# Mutations in an antibody Fv designed against a HigA-family antidote protein

The binder covered a largely helical surface of the HigA-family addiction module antidote protein from Cryosericum, where acidic side chains lay beside a hydrophobic patch.

Target sequence: MNTLHEPTPGEILKSEFLDAYGITAYRLARDAKLPPTRVSEIIHGKRSISLDTARRLSRYFGTTVSFWMNLQVQYDLLTTDPKVKREIARITPVTSVAPTKRDRPAGSTGFPILGLP

Starting design: VH: EVQLQESGPSLVKPSQTLSLTCSVTGDSVTKKRWSWIRKFPGNKLEYMGYINLKGSTFYHPSLKSRISITRDTSKNQYYLQLNSVTTEDTATYYCASGPFIVWGAGTTVTVSS VL: DIVLTQSPATLSVTPGDSVSLSCRASQSVNGLLHWYQQKSHESPRLLIKYASILESGIPSRFSGSGSGTDFTLSINSVETEDFGMYFCQQLLGSPYTFGGGTKLEIK

The predicted pose of the binder on its target:
């Protein structure tokens, strides 16, 4: 890892497991019984690590399954599209939908009061 | 059995270039990542950089202007070169395998007039 | 740089005690954290890789736990050969960084 961006789980697999140990992607695919295209796509950041893949990697490398799943979850959390984040922020929590509503006439003071319905 | 051994001068004068060799036996310098680490007086460890299986390097940003890591595949060795040293570069220097399983014994380098 | 803070700086124990050493990261390193032992006049020895994986040849009295920012190295029933320095290292952020170490010494 020598970048400032959040590394993909595939970059971590390539750097800290394959390159560090001197294991080729071909050998990984063969010995962990993974499709070679899946391995290639994960390494290049085009495919996430599924639970099936995590189980096979954990058996092959002697990790826990959760090690791989947590790498993927943390990557997904840190790289969520800002547009999606903004959409989610507009969801009203169920505990704040109580029947109280405040309206403010447009233009009277120049500032709307931010409220949730 | 993989073994790593550092060699080079124990004393270097300020402003000179520190050059160290890591000799690798039982594995290949072209088949995985190989690292340099140093330990300062006071037990502070610093990761210096690596050379990977394709010959690409990574360098600690604070050293980037002064450091070079290279290899010689015919001798199965890799090298650290650190230019323009100061007394702050006095440390024990280690080479290590990519997964950090095997370390060399370390070589102490003193930078002093 | 990701700062790793190890505590305590020194831990004095009697052989047979069980101990825990702490490593806290300034930001999440997920599970990309290694633990090393270094005795006087020796090179570092990898004990635990990726937070919880015991390296081959390391006694089972050593174990690692934690994820994210808080990590623990545990030694169940300390033996006399266990005294020395212990370091953590993170491998997520560039550059890799080490903690300042914990000295495990005989009481």

Residues are numbered sequentially along each chain, not by an antibody scheme. At the start, the heavy chain lay along target Ser15, Glu16 and Asp19 through Tyr21. The light chain shared Glu16 and extended over target Ile12, Phe17, Phe67 and Leu71. All structures and binding outcomes were computed, and none was measured. Each variant was made from, and compared with, the best design so far, called the working design.

## 1. Light-chain Ser52

With light-chain Ser52 mutated to Lys, predicted affinity stayed about the same. Serine had only grazed target Thr64, and lysine found no lasting partner, suggesting that this position contributed little. The mutation was not kept.

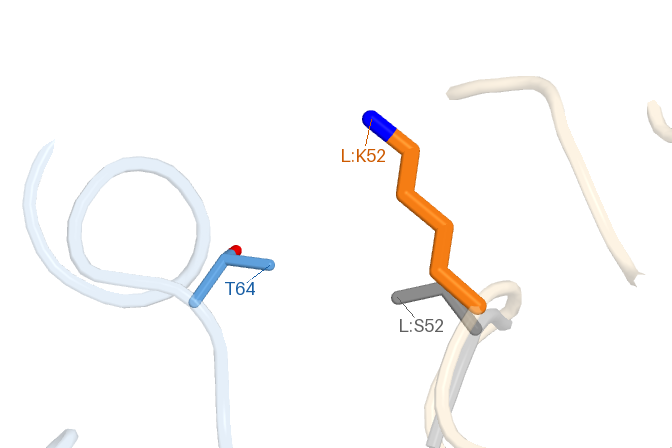
Light-chain Ser52 to Lys near target Thr64, with the old side chain gray, the new one orange and the target residue blue. The close-ups each come from a single predicted structure, whose polar contacts are dashed; the text follows the consensus of the predictions, so the two can differ.

## 2. Heavy-chain Gly98, light-chain Gly31 and Leu32

Heavy-chain Gly98 to Gln, with light-chain Gly31 to Ser and Leu32 to Phe, made a far poorer predicted binder. Gln98 rested on target Ala20, Ser31 only brushed target Phe67, and Phe32 reached beyond target Ile12 to Phe67 and Leu71. However, heavy-chain Arg33 lost Ala20 and light-chain Asn30 lost Leu71, so the added bulk may have displaced neighbors. None was kept.

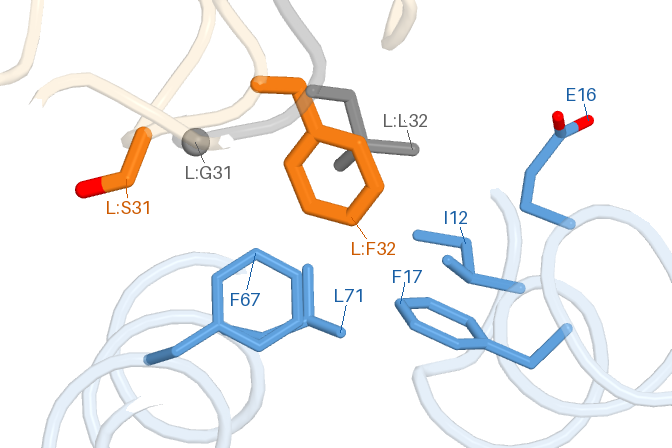
Light-chain Leu32 to Phe and Gly31 to Ser, with target Ile12, Phe67 and Leu71.

## 3. Heavy-chain Arg33

With heavy-chain Arg33 changed to Gln, the binder was predicted to be far inferior. Arginine had formed a salt bridge with target Glu16, a hydrogen bond to Ser15 and a backbone hydrogen bond with Asp19. The variant could not be placed reliably on the target, plausibly because glutamine lacks arginine's charge and reach. Arg33 stayed.

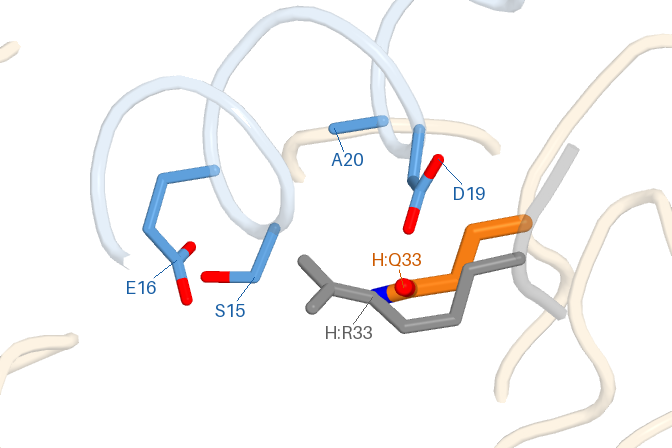
Heavy-chain Arg33 to Gln, with target Ser15, Glu16, Asp19 and Ala20.

## 4. Heavy-chain Arg33, light-chain Leu32 and Leu91

In the model, heavy-chain Arg33 to Tyr, with light-chain Leu32 to Arg and Leu91 to Met, rendered the binder less sticky toward the target. The binder sat differently, with Tyr33 against target Ala20 and Tyr21, and Met91 scarcely reaching target Glu16. Arg32 took over the bonds to target Ser15 and Glu16 but gave up leucine's packing on Ile12. Relocating the charge apparently did not compensate, and the variant was dropped.

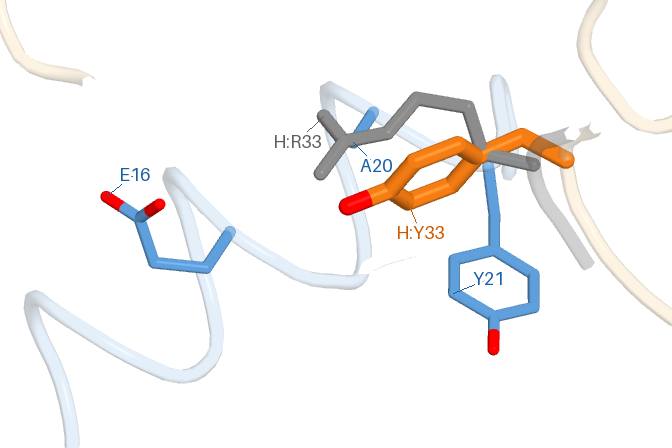
Heavy-chain Arg33 to Tyr near target Glu16, Ala20 and Tyr21, with the old binder laid onto the new pose.

## 5. Heavy-chain Pro99

Heavy-chain Pro99 to Ala produced tighter predicted binding than the working design. This CDR-H3 residue kept its packing against target Ala20 and Tyr21 and gained a backbone hydrogen bond with Ala20. Alanine has the amide hydrogen that proline lacks and constrains the loop less, either of which could explain the bond. Heavy-chain Asn52 also gained a hydrogen bond to target Asp19, and heavy-chain Lys32 reached target Gly22. This became the working design.

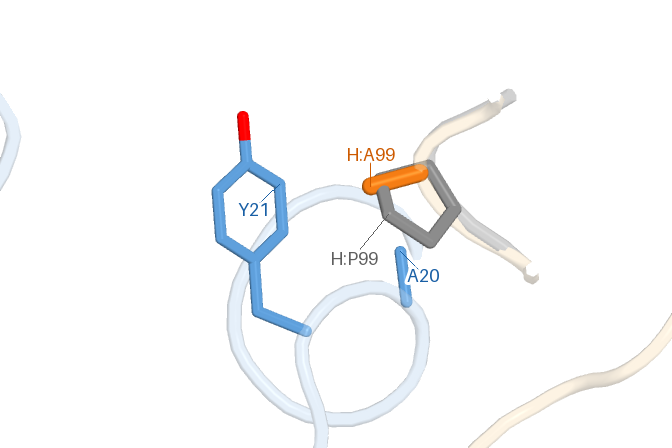
Heavy-chain Pro99 to Ala, with target Ala20 and Tyr21.

## 6. Light-chain Tyr96

On mutation of light-chain Tyr96 to Arg, computed affinity held roughly level. Tyrosine had packed against and hydrogen-bonded to target Glu16, whereas arginine formed a salt bridge there and a hydrogen bond to target Ser15. With heavy-chain Arg33 already paired to Glu16, a second positive charge may have added little. Tyr96 stayed.

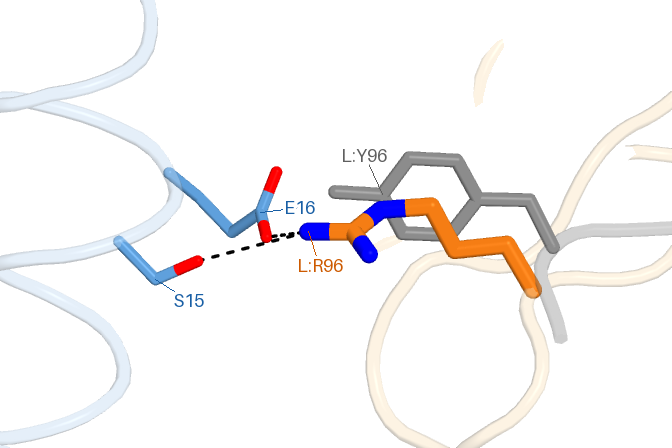
Light-chain Tyr96 to Arg, with target Ser15 and Glu16.

## 7. Heavy-chain Lys32

Relative to the working design, heavy-chain Lys32 to Tyr made an equivalent predicted binder. Both side chains lay against target Tyr21 and Gly22. New light-chain hydrogen bonds to target Gln74 and Tyr21 were perhaps offset by heavy-chain Asn52 releasing target Asp19. The mutation was not kept.

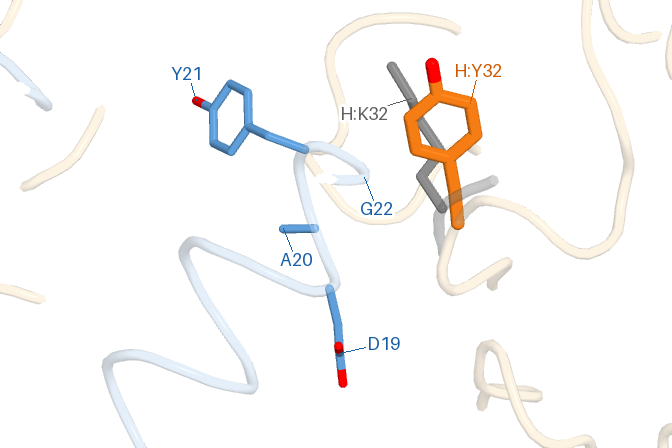
Heavy-chain Lys32 to Tyr, with target Asp19 through Gly22.

## 8. Light-chain Asn30, Tyr50 and Leu91

With light-chain Asn30 to Asp, Tyr50 to Gly and Leu91 to Arg installed, the binder was predicted to be greatly inferior. Asn30 had contacted target Leu71 and Gln74, while Tyr50 had bonded to the target Glu16 backbone and packed against Phe17 and Phe67. No dependable binding arrangement emerged. Losing the aromatic ring was a plausible cause, but so were the two new charges. The variant was dropped.

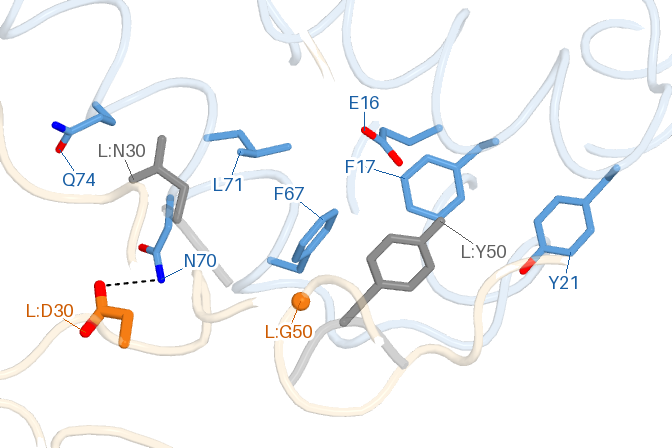
Light-chain Tyr50 to Gly and Asn30 to Asp, with target Glu16, Phe17, Phe67, Leu71 and Gln74.

## 9. Heavy-chain Gly98, light-chain Tyr50 and Leu91

Heavy-chain Gly98 to Thr, with light-chain Tyr50 to Ser and Leu91 to Phe, rendered the modelled binder far less sticky. Ser50 retained target Phe67 but lost Phe17 and the bond to the Glu16 backbone. Although Phe91 leaned on Glu16, the binder shifted, and heavy-chain Arg33 lost its hydrogen bonds with target Ser15 and Asp19. No single mutation could be blamed, and none was kept.

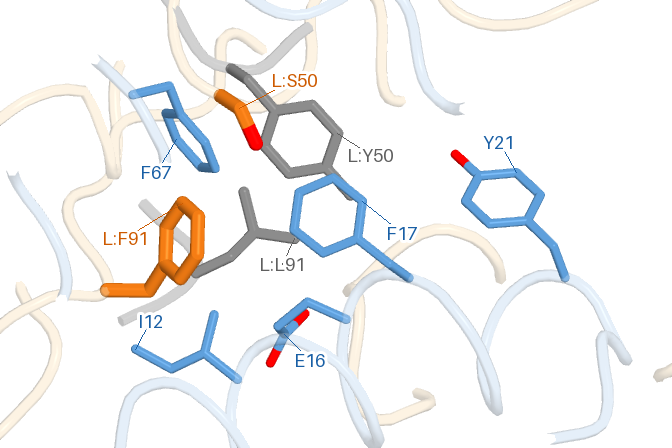
Light-chain Tyr50 to Ser and Leu91 to Phe, with target Glu16, Phe17 and Phe67.

## 10. Heavy-chain Arg33

Heavy-chain Arg33 to Asn produced much looser predicted binding. The salt bridge to target Glu16 and the surrounding hydrogen bonds gave way to glancing contact with Ser15 and Asp19, and heavy-chain Asn52 also lost Asp19. As with glutamine, a shorter neutral amide seemed unable to replace arginine, which stayed.

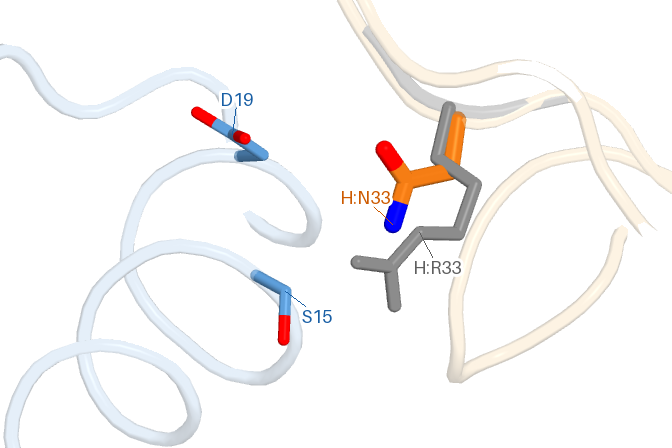
Heavy-chain Arg33 to Asn near target Ser15 and Asp19, with the old binder laid onto the new pose.

## 11. Heavy-chain Lys32

When heavy-chain Lys32 was mutated to Phe, expected affinity hardly moved. Like tyrosine, phenylalanine preserved contact with target Tyr21 and Gly22, and the light chain gained hydrogen bonds while heavy-chain Asn52 lost target Asp19. The position appeared not to need a charge, but Lys32 remained.

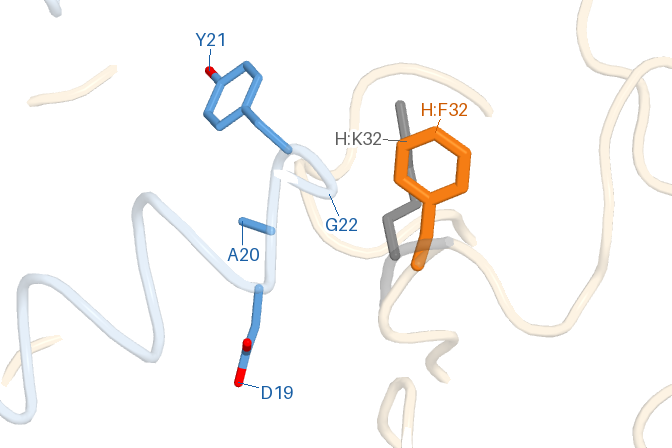
Heavy-chain Lys32 to Phe, with target Asp19 through Gly22.

## 12. Heavy-chain Ile101

Heavy-chain Ile101 to Glu made a better predicted binder than the working design. Isoleucine had only skimmed target Tyr21 and glutamate made no persistent contact, so direct contacts did not explain the gain. Elsewhere, light-chain Ser28 bonded to target Gln74, light-chain Leu91 settled on target Glu16, and heavy-chain Lys32 traded target Gly22 for Ala20, suggesting an indirect effect. Glu101 joined Ala99 in the working design.

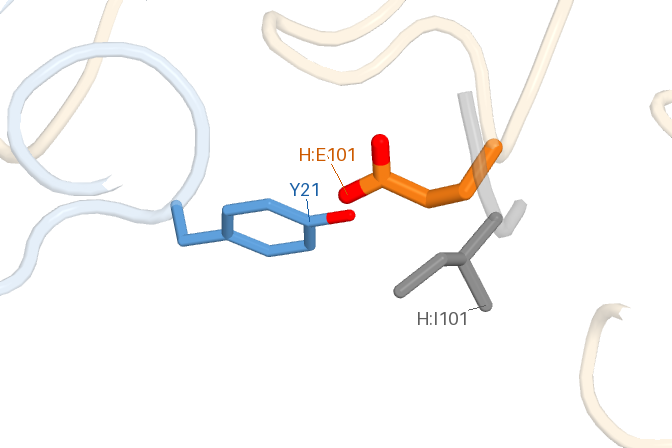
Heavy-chain Ile101 to Glu, with target Tyr21.

## 13. Light-chain Ser52

With light-chain Ser52 changed to Asn, the binder was predicted to be about equivalent. Asparagine brushed target Thr64, where serine by now had no stable contact, while the heavy chain lost contacts with target Asp19 and Ala20. The position again seemed peripheral, and serine stayed.

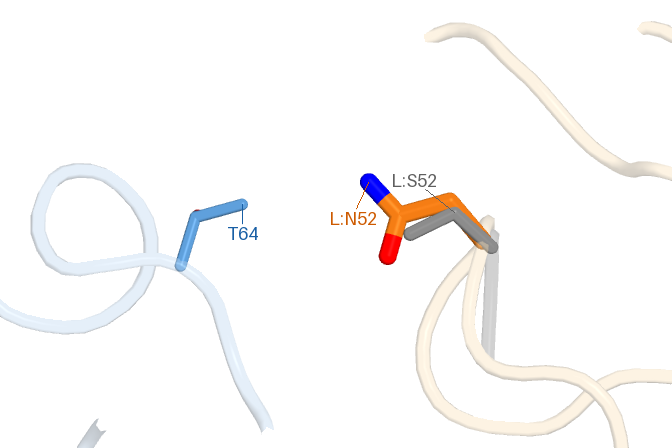
Light-chain Ser52 to Asn, with target Thr64.

## 14. Heavy-chain Gly98 and Ala99, light-chain Tyr50

Heavy-chain Gly98 to Thr and Ala99 to Asn, with light-chain Tyr50 to Phe, greatly weakened the modelled hold on the target. Thr98 and Asn99 both contacted target Ala20, but heavy-chain Arg33 lost hydrogen bonds with target Ser15 and Asp19. Phe50 kept the aromatic packing but had no hydroxyl for the target Glu16 backbone. Either that loss or crowding in CDR-H3 could have been responsible. The variant was dropped.

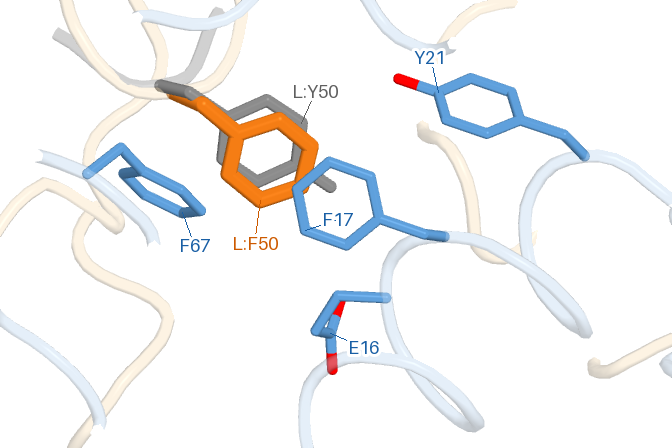
Light-chain Tyr50 to Phe, with target Glu16, Phe17, Tyr21 and Phe67.

## 15. Heavy-chain Gly98

Heavy-chain Gly98 to Met produced far looser computed binding. Glycine had sat just within reach of target Ala20, whereas methionine met target His5, Glu6 and Pro7 in a different binding orientation. The original arrangement probably had little room for a side chain here, consistent with the variants containing Gln98 or Thr98. Glycine stayed.

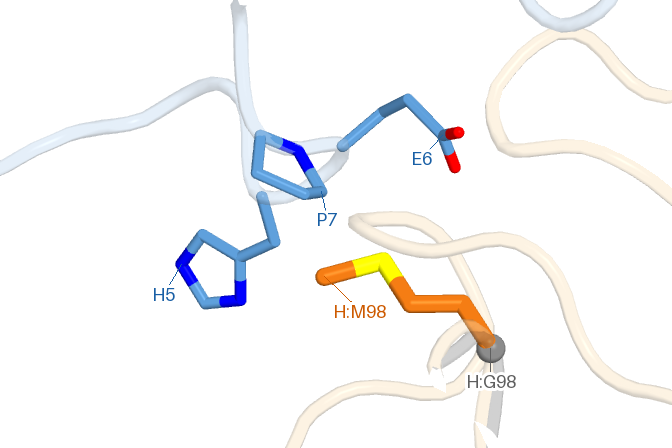
Heavy-chain Gly98 to Met near target His5, Glu6 and Pro7, with the old binder laid onto the new pose.

## 16. Light-chain Leu32, Tyr50 and Leu91

With light-chain Leu32 to Pro, Tyr50 to Phe and Leu91 to Gly, predicted affinity fell sharply. Pro32 lost leucine's contacts with target Ile12, Glu16, Phe67 and Leu71. Phe50 lost the bond to the Glu16 backbone, and Gly91 hardly reached that residue. The combined losses probably undermined the light-chain interface, and none of the mutations was kept.

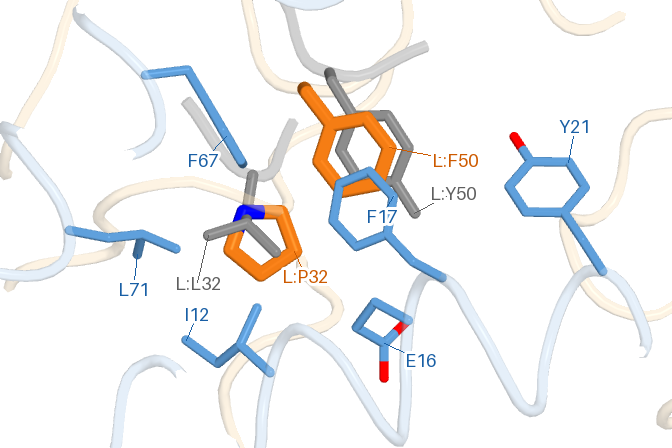
Light-chain Tyr50 to Phe and Leu32 to Pro, with target Ile12, Glu16, Phe17, Phe67 and Leu71.

## 17. Light-chain Ile53, Leu92 and Tyr96

Light-chain Ile53 to Val, Leu92 to Tyr and Tyr96 to His together made a better predicted binder. Val53 contacted target Gly62 as well as Thr63, and His96 preserved the hydrogen bond to target Glu16. Tyr92 kept leucine's packing on target Pro7 and Ile12 and added a hydrogen bond to Glu6. These gains may have outweighed hydrogen bonds lost elsewhere to target Ser15 and Gln74, although no mutation was tested alone. All three were kept.

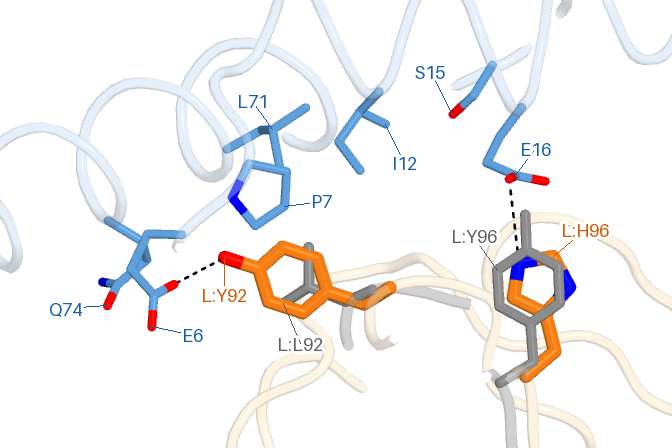
Light-chain Leu92 to Tyr and Tyr96 to His, with target Glu6, Pro7, Ile12 and Glu16.

## The final design and the target's preferences

Variant 17 was the best overall and was predicted to bind far better than the start, with a confidently modelled interface. It carried heavy-chain Pro99 to Ala and Ile101 to Glu, and light-chain Ile53 to Val, Leu92 to Tyr and Tyr96 to His.

Final design: VH: EVQLQESGPSLVKPSQTLSLTCSVTGDSVTKKRWSWIRKFPGNKLEYMGYINLKGSTFYHPSLKSRISITRDTSKNQYYLQLNSVTTEDTATYYCASGAFEVWGAGTTVTVSS VL: DIVLTQSPATLSVTPGDSVSLSCRASQSVNGLLHWYQQKSHESPRLLIKYASVLESGIPSRFSGSGSGTDFTLSINSVETEDFGMYFCQQLYGSPHTFGGGTKLEIK

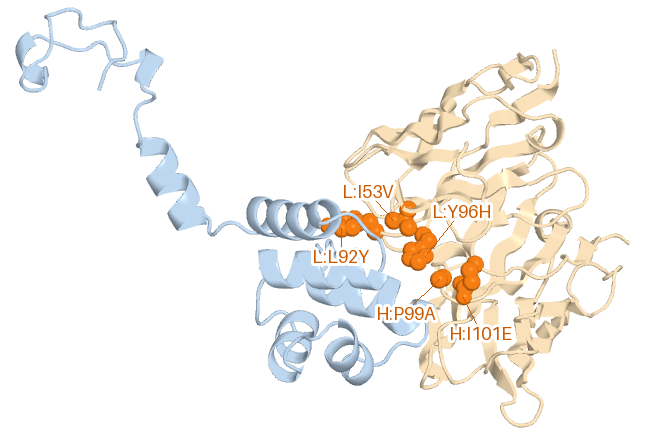
The final complex, with the target pale blue, the binder pale orange and side chains that differ from the start as orange spheres.

In the heavy chain, the predictions favored a long, positive Arg33 against target Ser15, Glu16 and Asp19, with Gly98 and a small, backbone-bonding Ala99 beside target Ala20. Glu101 was favored without direct contact.

In the light chain, they favored aliphatic Leu32 on target Ile12 and Phe67, and Tyr50 with its ring on target Phe17 and Phe67 and its hydroxyl at the Glu16 backbone. Compact Val53 and hydrogen-bonding Tyr92 and His96 were favored as a group. All these light-chain preferences rested on combined mutations.

Aromatic rings at heavy-chain 32, substitutions at light-chain 52 and arginine at light-chain 96 made little predicted difference. The predictions disfavored neutral replacements for heavy-chain Arg33, added bulk at heavy-chain Gly98, and combinations that replaced light-chain Leu32 or Tyr50.